Q: The target is a bacterial ChrR cupin-like domain-containing protein: MNKVNCMYPESLDWKAVDEGVEMAILRFEPGEVRALLRFAQGKGYPRHRHPEGEEVFVIDGIYEDMGVSYGPGSYLYYPPNSDHAPTSPTGCTILVISPVSPIKI

The starting antibody Fv, numbered sequentially along each chain, is: VH: QVQLVQSGGGLVQPGGSLRVSCAASGFTEPAPFSDWVRQAPGKGFEWVGRSMRFEKVETTEYAASVRGRFTISRHTSEDLLYLELNTVKTEDTAVYFCARWAYYEDSSGRRSYFLGIWGQGTMVTVSS VL: DIQMTQSPSSVSASVGDRVIITCRASQGIYNKLAWYQQKPGRAPRLLIYDASKLLSGVPSRFSGRGSGTEFTLTINSLQPEDFATYYCQQYYEAPLTFGGGTKVEIK

The predicted pose of the binder on its target:
Amino acid sequence: MNKVNCMYPESLDWKAVDEGVEMAILRFEPGEVRALLRFAQGKGYPRHRHPEGEEVFVIDGIYEDMGVSYGPGSYLYYPPNSDHAPTSPTGCTILVISPVSPIKI
Amino acid sequence: QVQLVQSGGGLVQPGGSLRVSCAASGFTEPAPFSDWVRQAPGKGFEWVGRSMRFEKVETTEYAASVRGRFTISRHTSEDLLYLELNTVKTEDTAVYFCARWAYYEDSSGRRSYFLGIWGQGTMVTVSS
Amino acid sequence: DIQMTQSPSSVSASVGDRVIITCRASQGIYNKLAWYQQKPGRAPRLLIYDASKLLSGVPSRFSGRGSGTEFTLTINSLQPEDFATYYCQQYYEAPLTFGGGTKVEIK
Repeated sequence: MNKVNCMYPESLDWKAVDEGVEMAILRFEPGEVRALLRFAQGKGYPRHRHPEGEEVFVIDGIYEDMGVSYGPGSYLYYPPNSDHAPTSPTGCTILVISPVSPIKI
Repeated sequence: QVQLVQSGGGLVQPGGSLRVSCAASGFTEPAPFSDWVRQAPGKGFEWVGRSMRFEKVETTEYAASVRGRFTISRHTSEDLLYLELNTVKTEDTAVYFCARWAYYEDSSGRRSYFLGIWGQGTMVTVSS
Repeated sequence: DIQMTQSPSSVSASVGDRVIITCRASQGIYNKLAWYQQKPGRAPRLLIYDASKLLSGVPSRFSGRGSGTEFTLTINSLQPEDFATYYCQQYYEAPLTFGGGTKVEIK
């Protein structure tokens, strides 16, 4: 039986990746990226591309992308080579799942 | 042709310090993962640690046996990696390899990742 | 840490023989297992990744099987150049861990 790996909220290592945007890595192995992103109110992540796609799950706050707002519980699938520059009018926390790191544009 | 070329190494006394370098050439994309693995004479392999880069975030992980004594760092150029061995012990004597992940992309665009590109190895001998 | 147990530790075989090497993981690793060949004084050479996928340029006499915790490397019809030590390695999670190796000696 496989051992459960656990990341507790208080042990997360939050690091700035842009102004008002922090990231905590949950799992980062070749072909597997899982991370939390935390946006301060009114901040966003700069335009980038996901070569192998991306999944986003909104945990808290409002995640806004391409003129659409998504609240907690929203699941988004971005197909391979999607590019976007998401923002958060309220501040938010999202779970990001992707096979690889995004590429800045 | 992609390759990893190592330099540095040699003889060091217990408690001393030493740097091993790994230069990458022929790669078309920055590597998000770079691993160090060692092999003591006549023995198997032990993973030493990893440098991980995700956007502007660079993190490192280390095997318990070297944590606190070894440091993995990256030169400002993205194609040069260092392993700094500090407070070395005789059990650190080994050939040290840098290794980089590669992938195969099938016709549907799916990628499989593997640790397929290895440097030639650098001998570090810790002896009084 | 995921322990990798490899057997046998050594094999004496003749050219043309079939050689089977086994590897057990202390927990499930799905198909995240690689097989390497290493000759003395050389870096290891990747043969098989994802348990069963043969790297380009590796002879088809090499094959891998398994998933979960049990894995095998088979050399069908051993050749003189196959004298080497073989290692399994899991990459499901860090720390990356290796089997103890199997030295294949030509009789």

A: Every structure and outcome here is a computed prediction, with no affinity measured.

Q: What does heavy-chain p.Arg53Leu do?

A: It scores level with the starting design, our baseline. Either side chain only grazes target Phe28 and Ser101 from CDR-H2, so the charge seems dispensable.

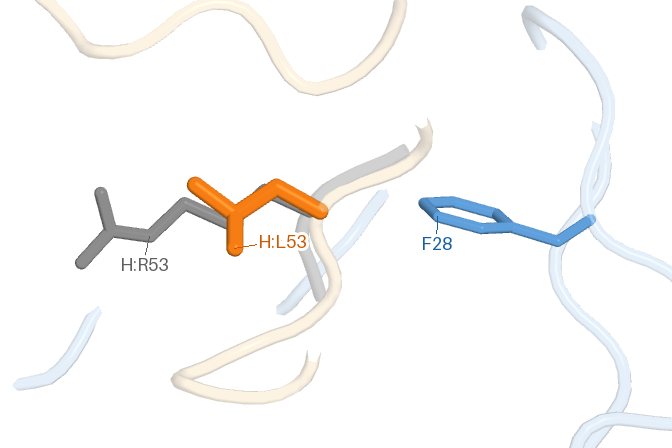
Heavy-chain p.Arg53Leu near target Phe28, with the old side chain gray, the new one orange and target residues blue. In every panel, a dashed line is a polar contact in that particular model; the text counts only contacts that most of the models share.

Q: And heavy-chain p.Phe54Glu / light-chain p.Tyr92Phe?

A: This mutant scores below the baseline. Phe54 in CDR-H2 lies against target Met23, Phe28, Val33, Ser101 and Pro102, while Tyr92 in CDR-L3 makes a backbone hydrogen bond to target Arg27. The mutant cannot be docked reliably. Burying a charge in that greasy pocket is the likelier cause, though neither replacement is isolated.

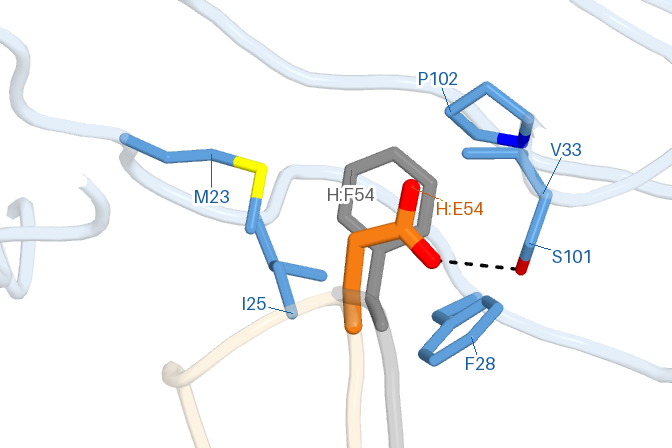
Heavy-chain p.Phe54Glu with target Met23, Phe28, Val33 and Pro102.

Q: What about heavy-chain p.Phe33Leu/p.Glu58Pro?

A: The pair scores about the same. In CDR-H1, leucine covers target Phe28, Glu29 and Pro30 as phenylalanine does, suggesting that no ring is needed. Position 58 in CDR-H2 only brushes target Lys15 either way.

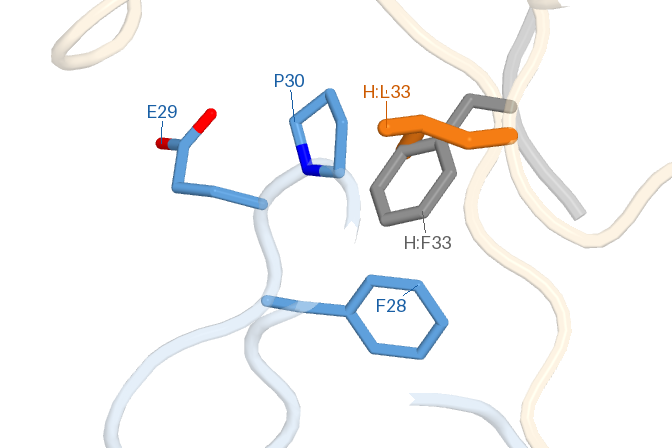
Heavy-chain p.Phe33Leu with target Phe28, Glu29 and Pro30.

Q: Does light-chain p.Ala94Gly matter?

A: It is expected to make little difference. This CDR-L3 residue loses its backbone hydrogen bond to target Glu29, and light-chain Tyr92 trades a bond to target Arg27 for one to Asn2. These contacts appear expendable.

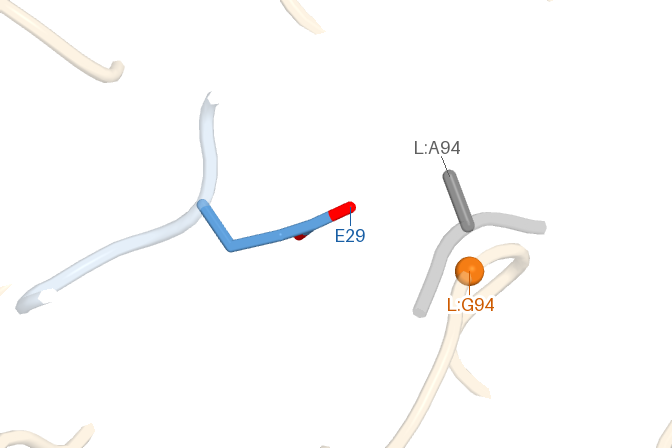
Light-chain p.Ala94Gly beside target Glu29.

Q: How does heavy-chain p.Phe33Met/p.Glu55Tyr fare?

A: It scores above the baseline and replaces it. Met33 keeps the same three target neighbors. In CDR-H2, Glu55 touches target Tyr45 and Pro102, hydrogen-bonding to the former. Tyr55 touches both, adds Val17, Met23 and Leu37, and hydrogen-bonds to Glu54 and, through the backbone, Ser101. A polar-tipped ring plausibly suits this mixed pocket, though the pair shares the credit.

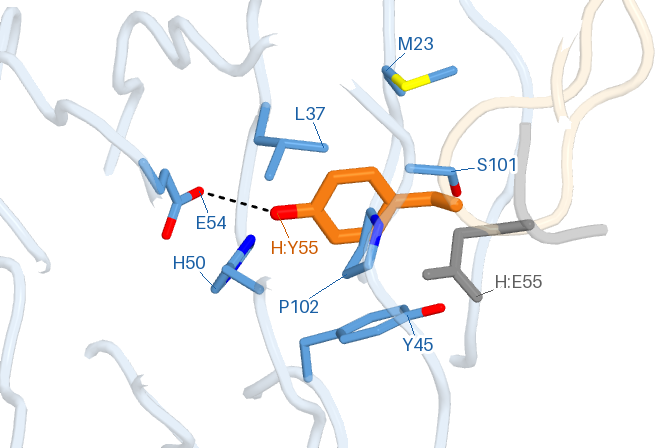
Heavy-chain p.Glu55Tyr among target Met23, Leu37, Tyr45, Glu54 and Ser101.

Q: What follows from heavy-chain p.Arg50Asn/p.Arg111Gly?

A: They are expected to hurt. Arg50 in CDR-H2 forms a salt bridge with target Glu29, and Arg111 in CDR-H3 forms one with target Glu52. The short, neutral substitutes hold no lasting contact, probably leaving both acids without partners.

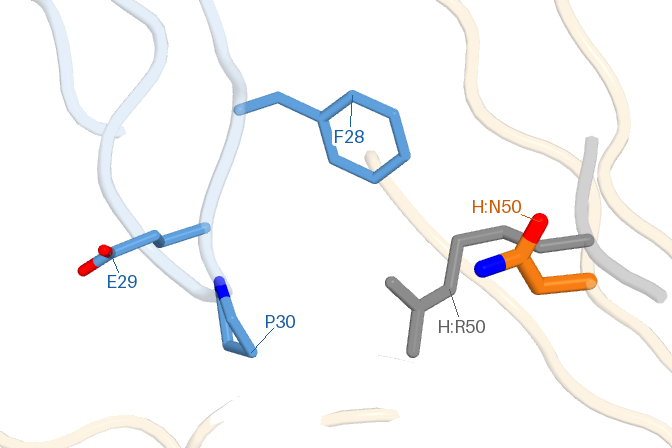
Heavy-chain p.Arg50Asn near target Phe28, Glu29 and Pro30.

Q: And heavy-chain p.Arg111Lys?

A: The mutant scores on a par with the baseline. Lysine keeps the salt bridge to target Glu52 and bonds to its backbone, so either positive side chain seems to serve.

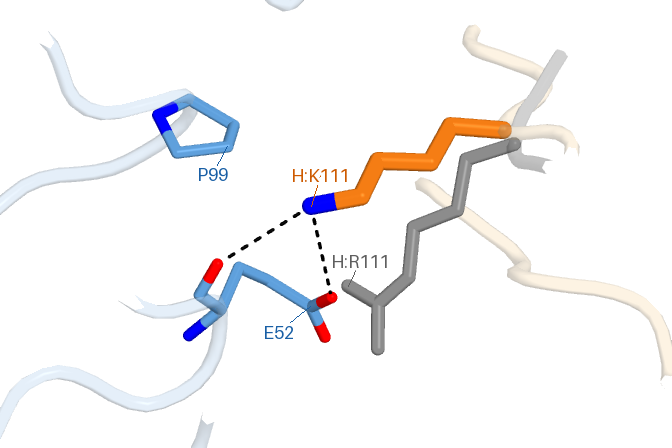
Heavy-chain p.Arg111Lys with target Glu52 and Pro99.

Q: What happens with heavy-chain p.Phe54Gln/p.Tyr103His?

A: It scores below the baseline. Phe54 now contacts target Met23, Ile25, Val33, Ala35, Ser98 and Val100 through Pro102. Glutamine retains only Met23 and Ser101, hydrogen-bonding to the latter. In CDR-H3, position 103 loses just a glancing contact with target Glu52, so the underfilled pocket is the likelier cause.

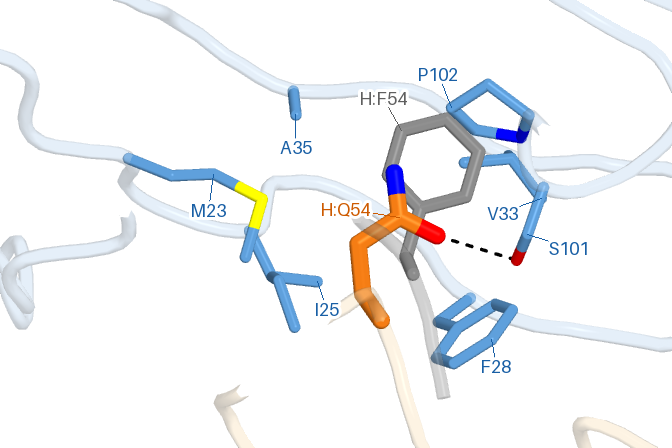
Heavy-chain p.Phe54Gln among target Met23, Ile25, Val33, Ala35 and Ser101.

Q: And heavy-chain p.Phe54Asn alone?

A: It is expected to hurt, and no dependable binding mode emerges. This isolates position 54: a small polar amide apparently cannot replace the ring's hydrophobic packing.

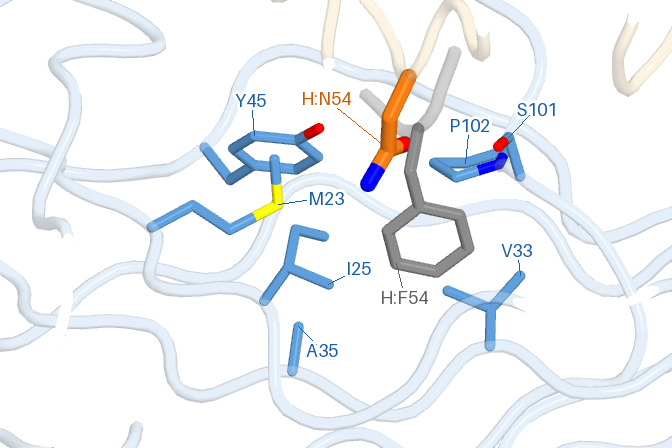
Heavy-chain p.Phe54Asn with target Met23, Ile25, Val33 and Ala35.

Q: What of heavy-chain p.Phe54Leu/p.Tyr55Gln?

A: This scores below the baseline. Leu54 still touches target Met23, Ile25 and Val33 but misses Ala35, Ser98, Val100 and Pro102. Gln55 makes several hydrogen bonds yet gives up target Val17, Met23, Leu37 and Glu54. Lost nonpolar contact at either position could be responsible.

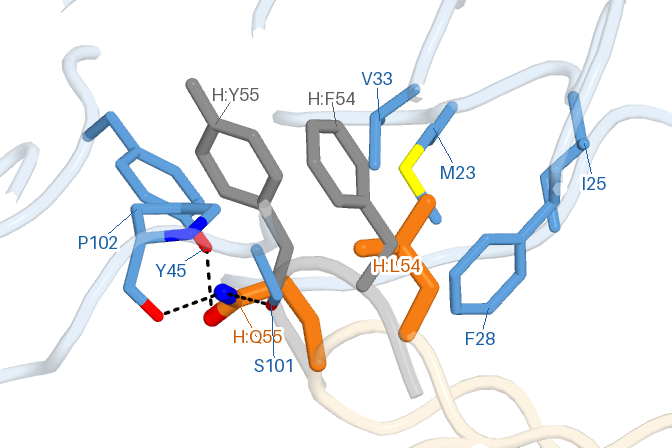
Heavy-chain p.Phe54Leu/p.Tyr55Gln with target Met23, Ile25, Val33, Tyr45 and Pro102.

Q: How about heavy-chain p.Pro32Asn/p.Tyr55Asn?

A: The predicted effect is neutral. Position 32 in CDR-H1 switches from target Val100 to Phe28. Asn55 keeps target Val17, Met23, Pro102 and the backbone bond to Ser101, and hydrogen-bonds to Tyr45. Position 55 thus seems able to do without a ring.

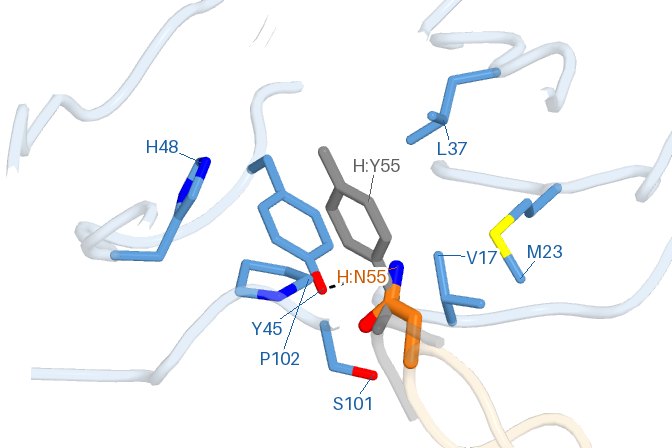
Heavy-chain p.Tyr55Asn among target Val17, Met23, Tyr45, Ser101 and Pro102.

Q: What does heavy-chain p.Met52Gly do?

A: It is expected to help, and becomes the baseline. Methionine in CDR-H2 rests against target Phe28, which glycine scarcely reaches, while light-chain Gly28 regains a backbone bond to target Asn2. The contacts hardly explain the gain; glycine may let the loop settle better.

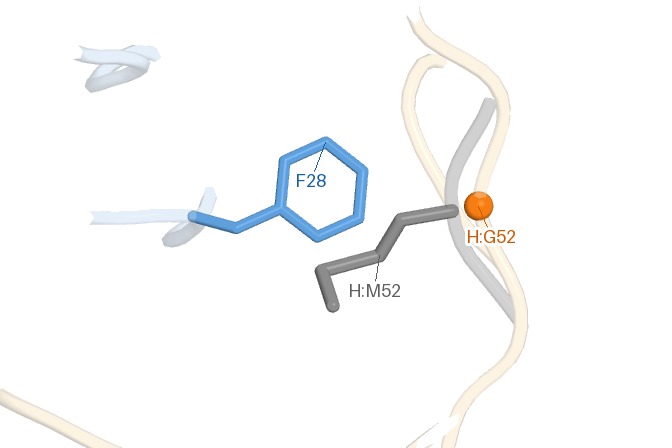
Heavy-chain p.Met52Gly beside target Phe28.

Q: And heavy-chain p.Arg50Asn / light-chain p.Glu93Leu?

A: This mutant scores far below the baseline. The salt bridge to target Glu29 disappears, as does a hydrogen bond from CDR-L3 to target Asn5, and the antibody shifts position. Both mutants lacking Arg50 fare worse, suggesting that it matters, though each carries a second replacement.

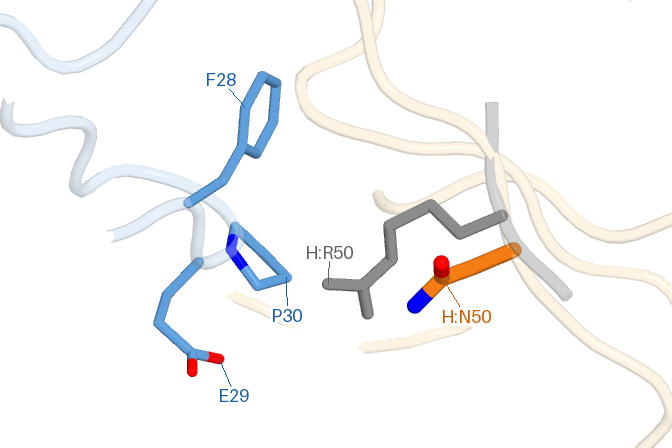
Heavy-chain p.Arg50Asn with target Phe28, Glu29 and Pro30.

Q: What about heavy-chain p.Glu58Ile/p.Tyr104Val?

A: It scores far above the baseline and takes over. Position 58 still only skims target Lys15, and position 104 in CDR-H3 has no persistent contact before or after. Elsewhere, heavy-chain Pro32 and Arg50 gain packing against target Pro30, while some other contacts lapse. An indirect effect on loop shape is possible, but the contacts leave so large a gain unexplained.

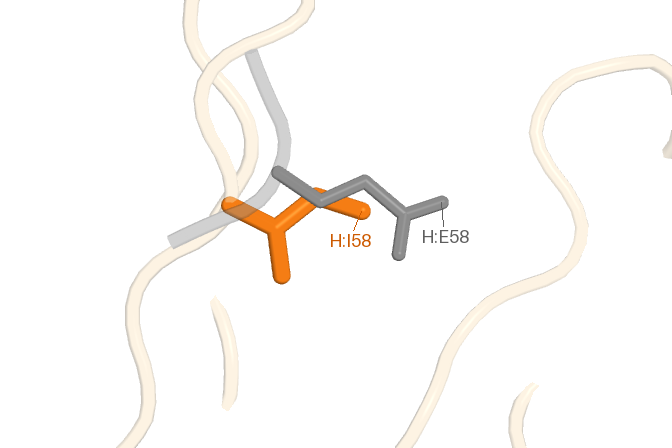
Heavy-chain p.Glu58Ile, with no target residue near enough to draw.

Q: How does heavy-chain p.Arg111Lys do on this baseline?

A: This time it is expected to help, and it is kept. Lysine preserves the salt bridge to target Glu52 without arginine's packing, and heavy-chain Glu29 now lies against that residue. Since the same replacement is neutral earlier, its benefit seems to depend on its surroundings.

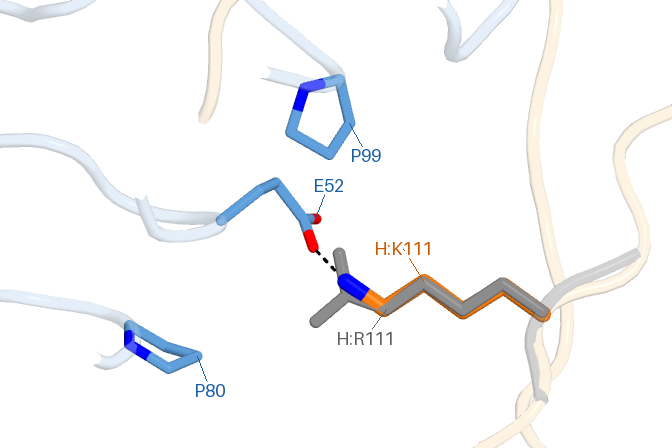
Heavy-chain p.Arg111Lys with target Glu52, Pro80 and Pro99.

Q: And heavy-chain p.Met33Ile/p.Arg53Val?

A: The pair is expected to hurt badly. Both positions keep their target neighbors, although heavy-chain Glu29 loses target Pro51 and Glu52. Leucine is tolerated at each position earlier, so these beta-branched side chains may distort the loops; the direct contacts offer no explanation.

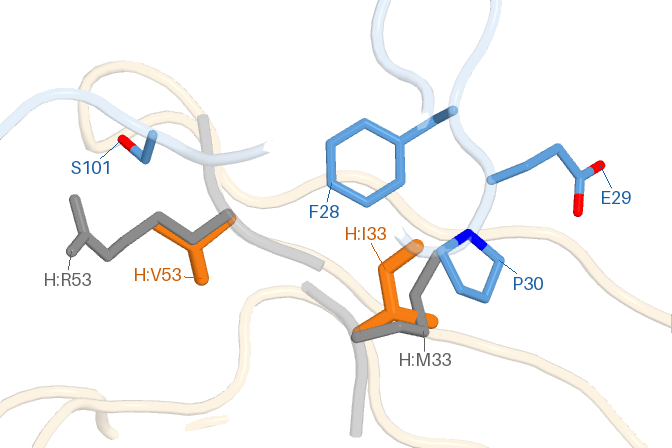
Heavy-chain p.Met33Ile/p.Arg53Val with target Phe28, Glu29, Pro30 and Ser101.

Q: What comes of heavy-chain p.Tyr55Arg/p.Tyr113Thr?

A: It scores far below the baseline. Arg55 keeps tyrosine's contacts and adds target Leu37 and a salt bridge to target Glu54. In CDR-H3, Thr113 keeps target Gly31 and adds Pro30, while heavy-chain Phe54 loses target Ile25. Burying arginine may cost more than its bridge repays, or CDR-H3 may need the ring; the two cannot be separated.

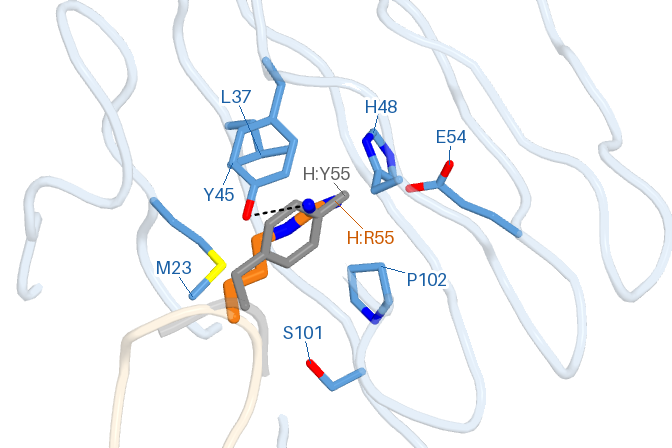
Heavy-chain p.Tyr55Arg among target Met23, Leu37, Tyr45, Glu54 and Pro102.

Q: Which design comes out best?

A: The one carrying heavy-chain p.Phe33Met/p.Met52Gly/p.Glu55Tyr/p.Glu58Ile/p.Tyr104Val/p.Arg111Lys scores far above the start, with a confidently predicted interface: VH: QVQLVQSGGGLVQPGGSLRVSCAASGFTEPAPMSDWVRQAPGKGFEWVGRSGRFYKVITTEYAASVRGRFTISRHTSEDLLYLELNTVKTEDTAVYFCARWAYVEDSSGRKSYFLGIWGQGTMVTVSS VL: DIQMTQSPSSVSASVGDRVIITCRASQGIYNKLAWYQQKPGRAPRLLIYDASKLLSGVPSRFSGRGSGTEFTLTINSLQPEDFATYYCQQYYEAPLTFGGGTKVEIK

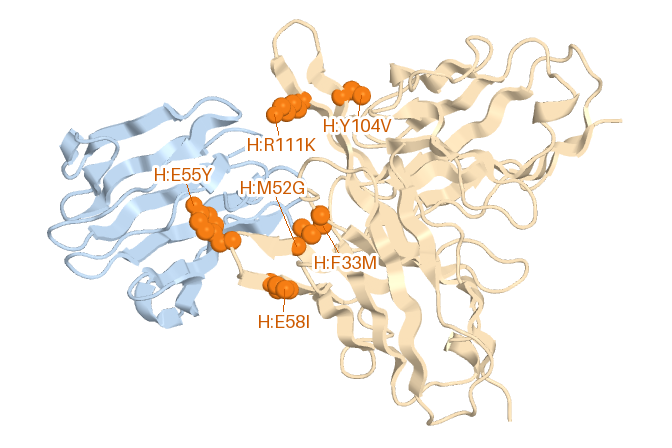
The final complex, with the target pale blue, the binder pale orange and side chains differing from the start as orange spheres.

Q: What does this target want from a binder?

A: The predictions favor an interface carried by the heavy chain, with Phe54 filling the hydrophobic pocket around target Met23, Ile25, Phe28, Val33 and Pro102. They favor a neutral hydrogen-bonding side chain such as tyrosine at heavy-chain 55, and methionine or a similar nonpolar residue at 33, over target Phe28 to Pro30. Positive charges at heavy-chain 50 and 111 should face target Glu29 and Glu52. Heavy-chain Gly52 and the Ile58/Val104 pair are favored despite little direct contact.

They disfavor polar residues at heavy-chain 54 and losing the salt bridges. The heavy-chain pairs Ile33/Val53 and Arg55/Thr113 are also best avoided, even though their own contacts look intact.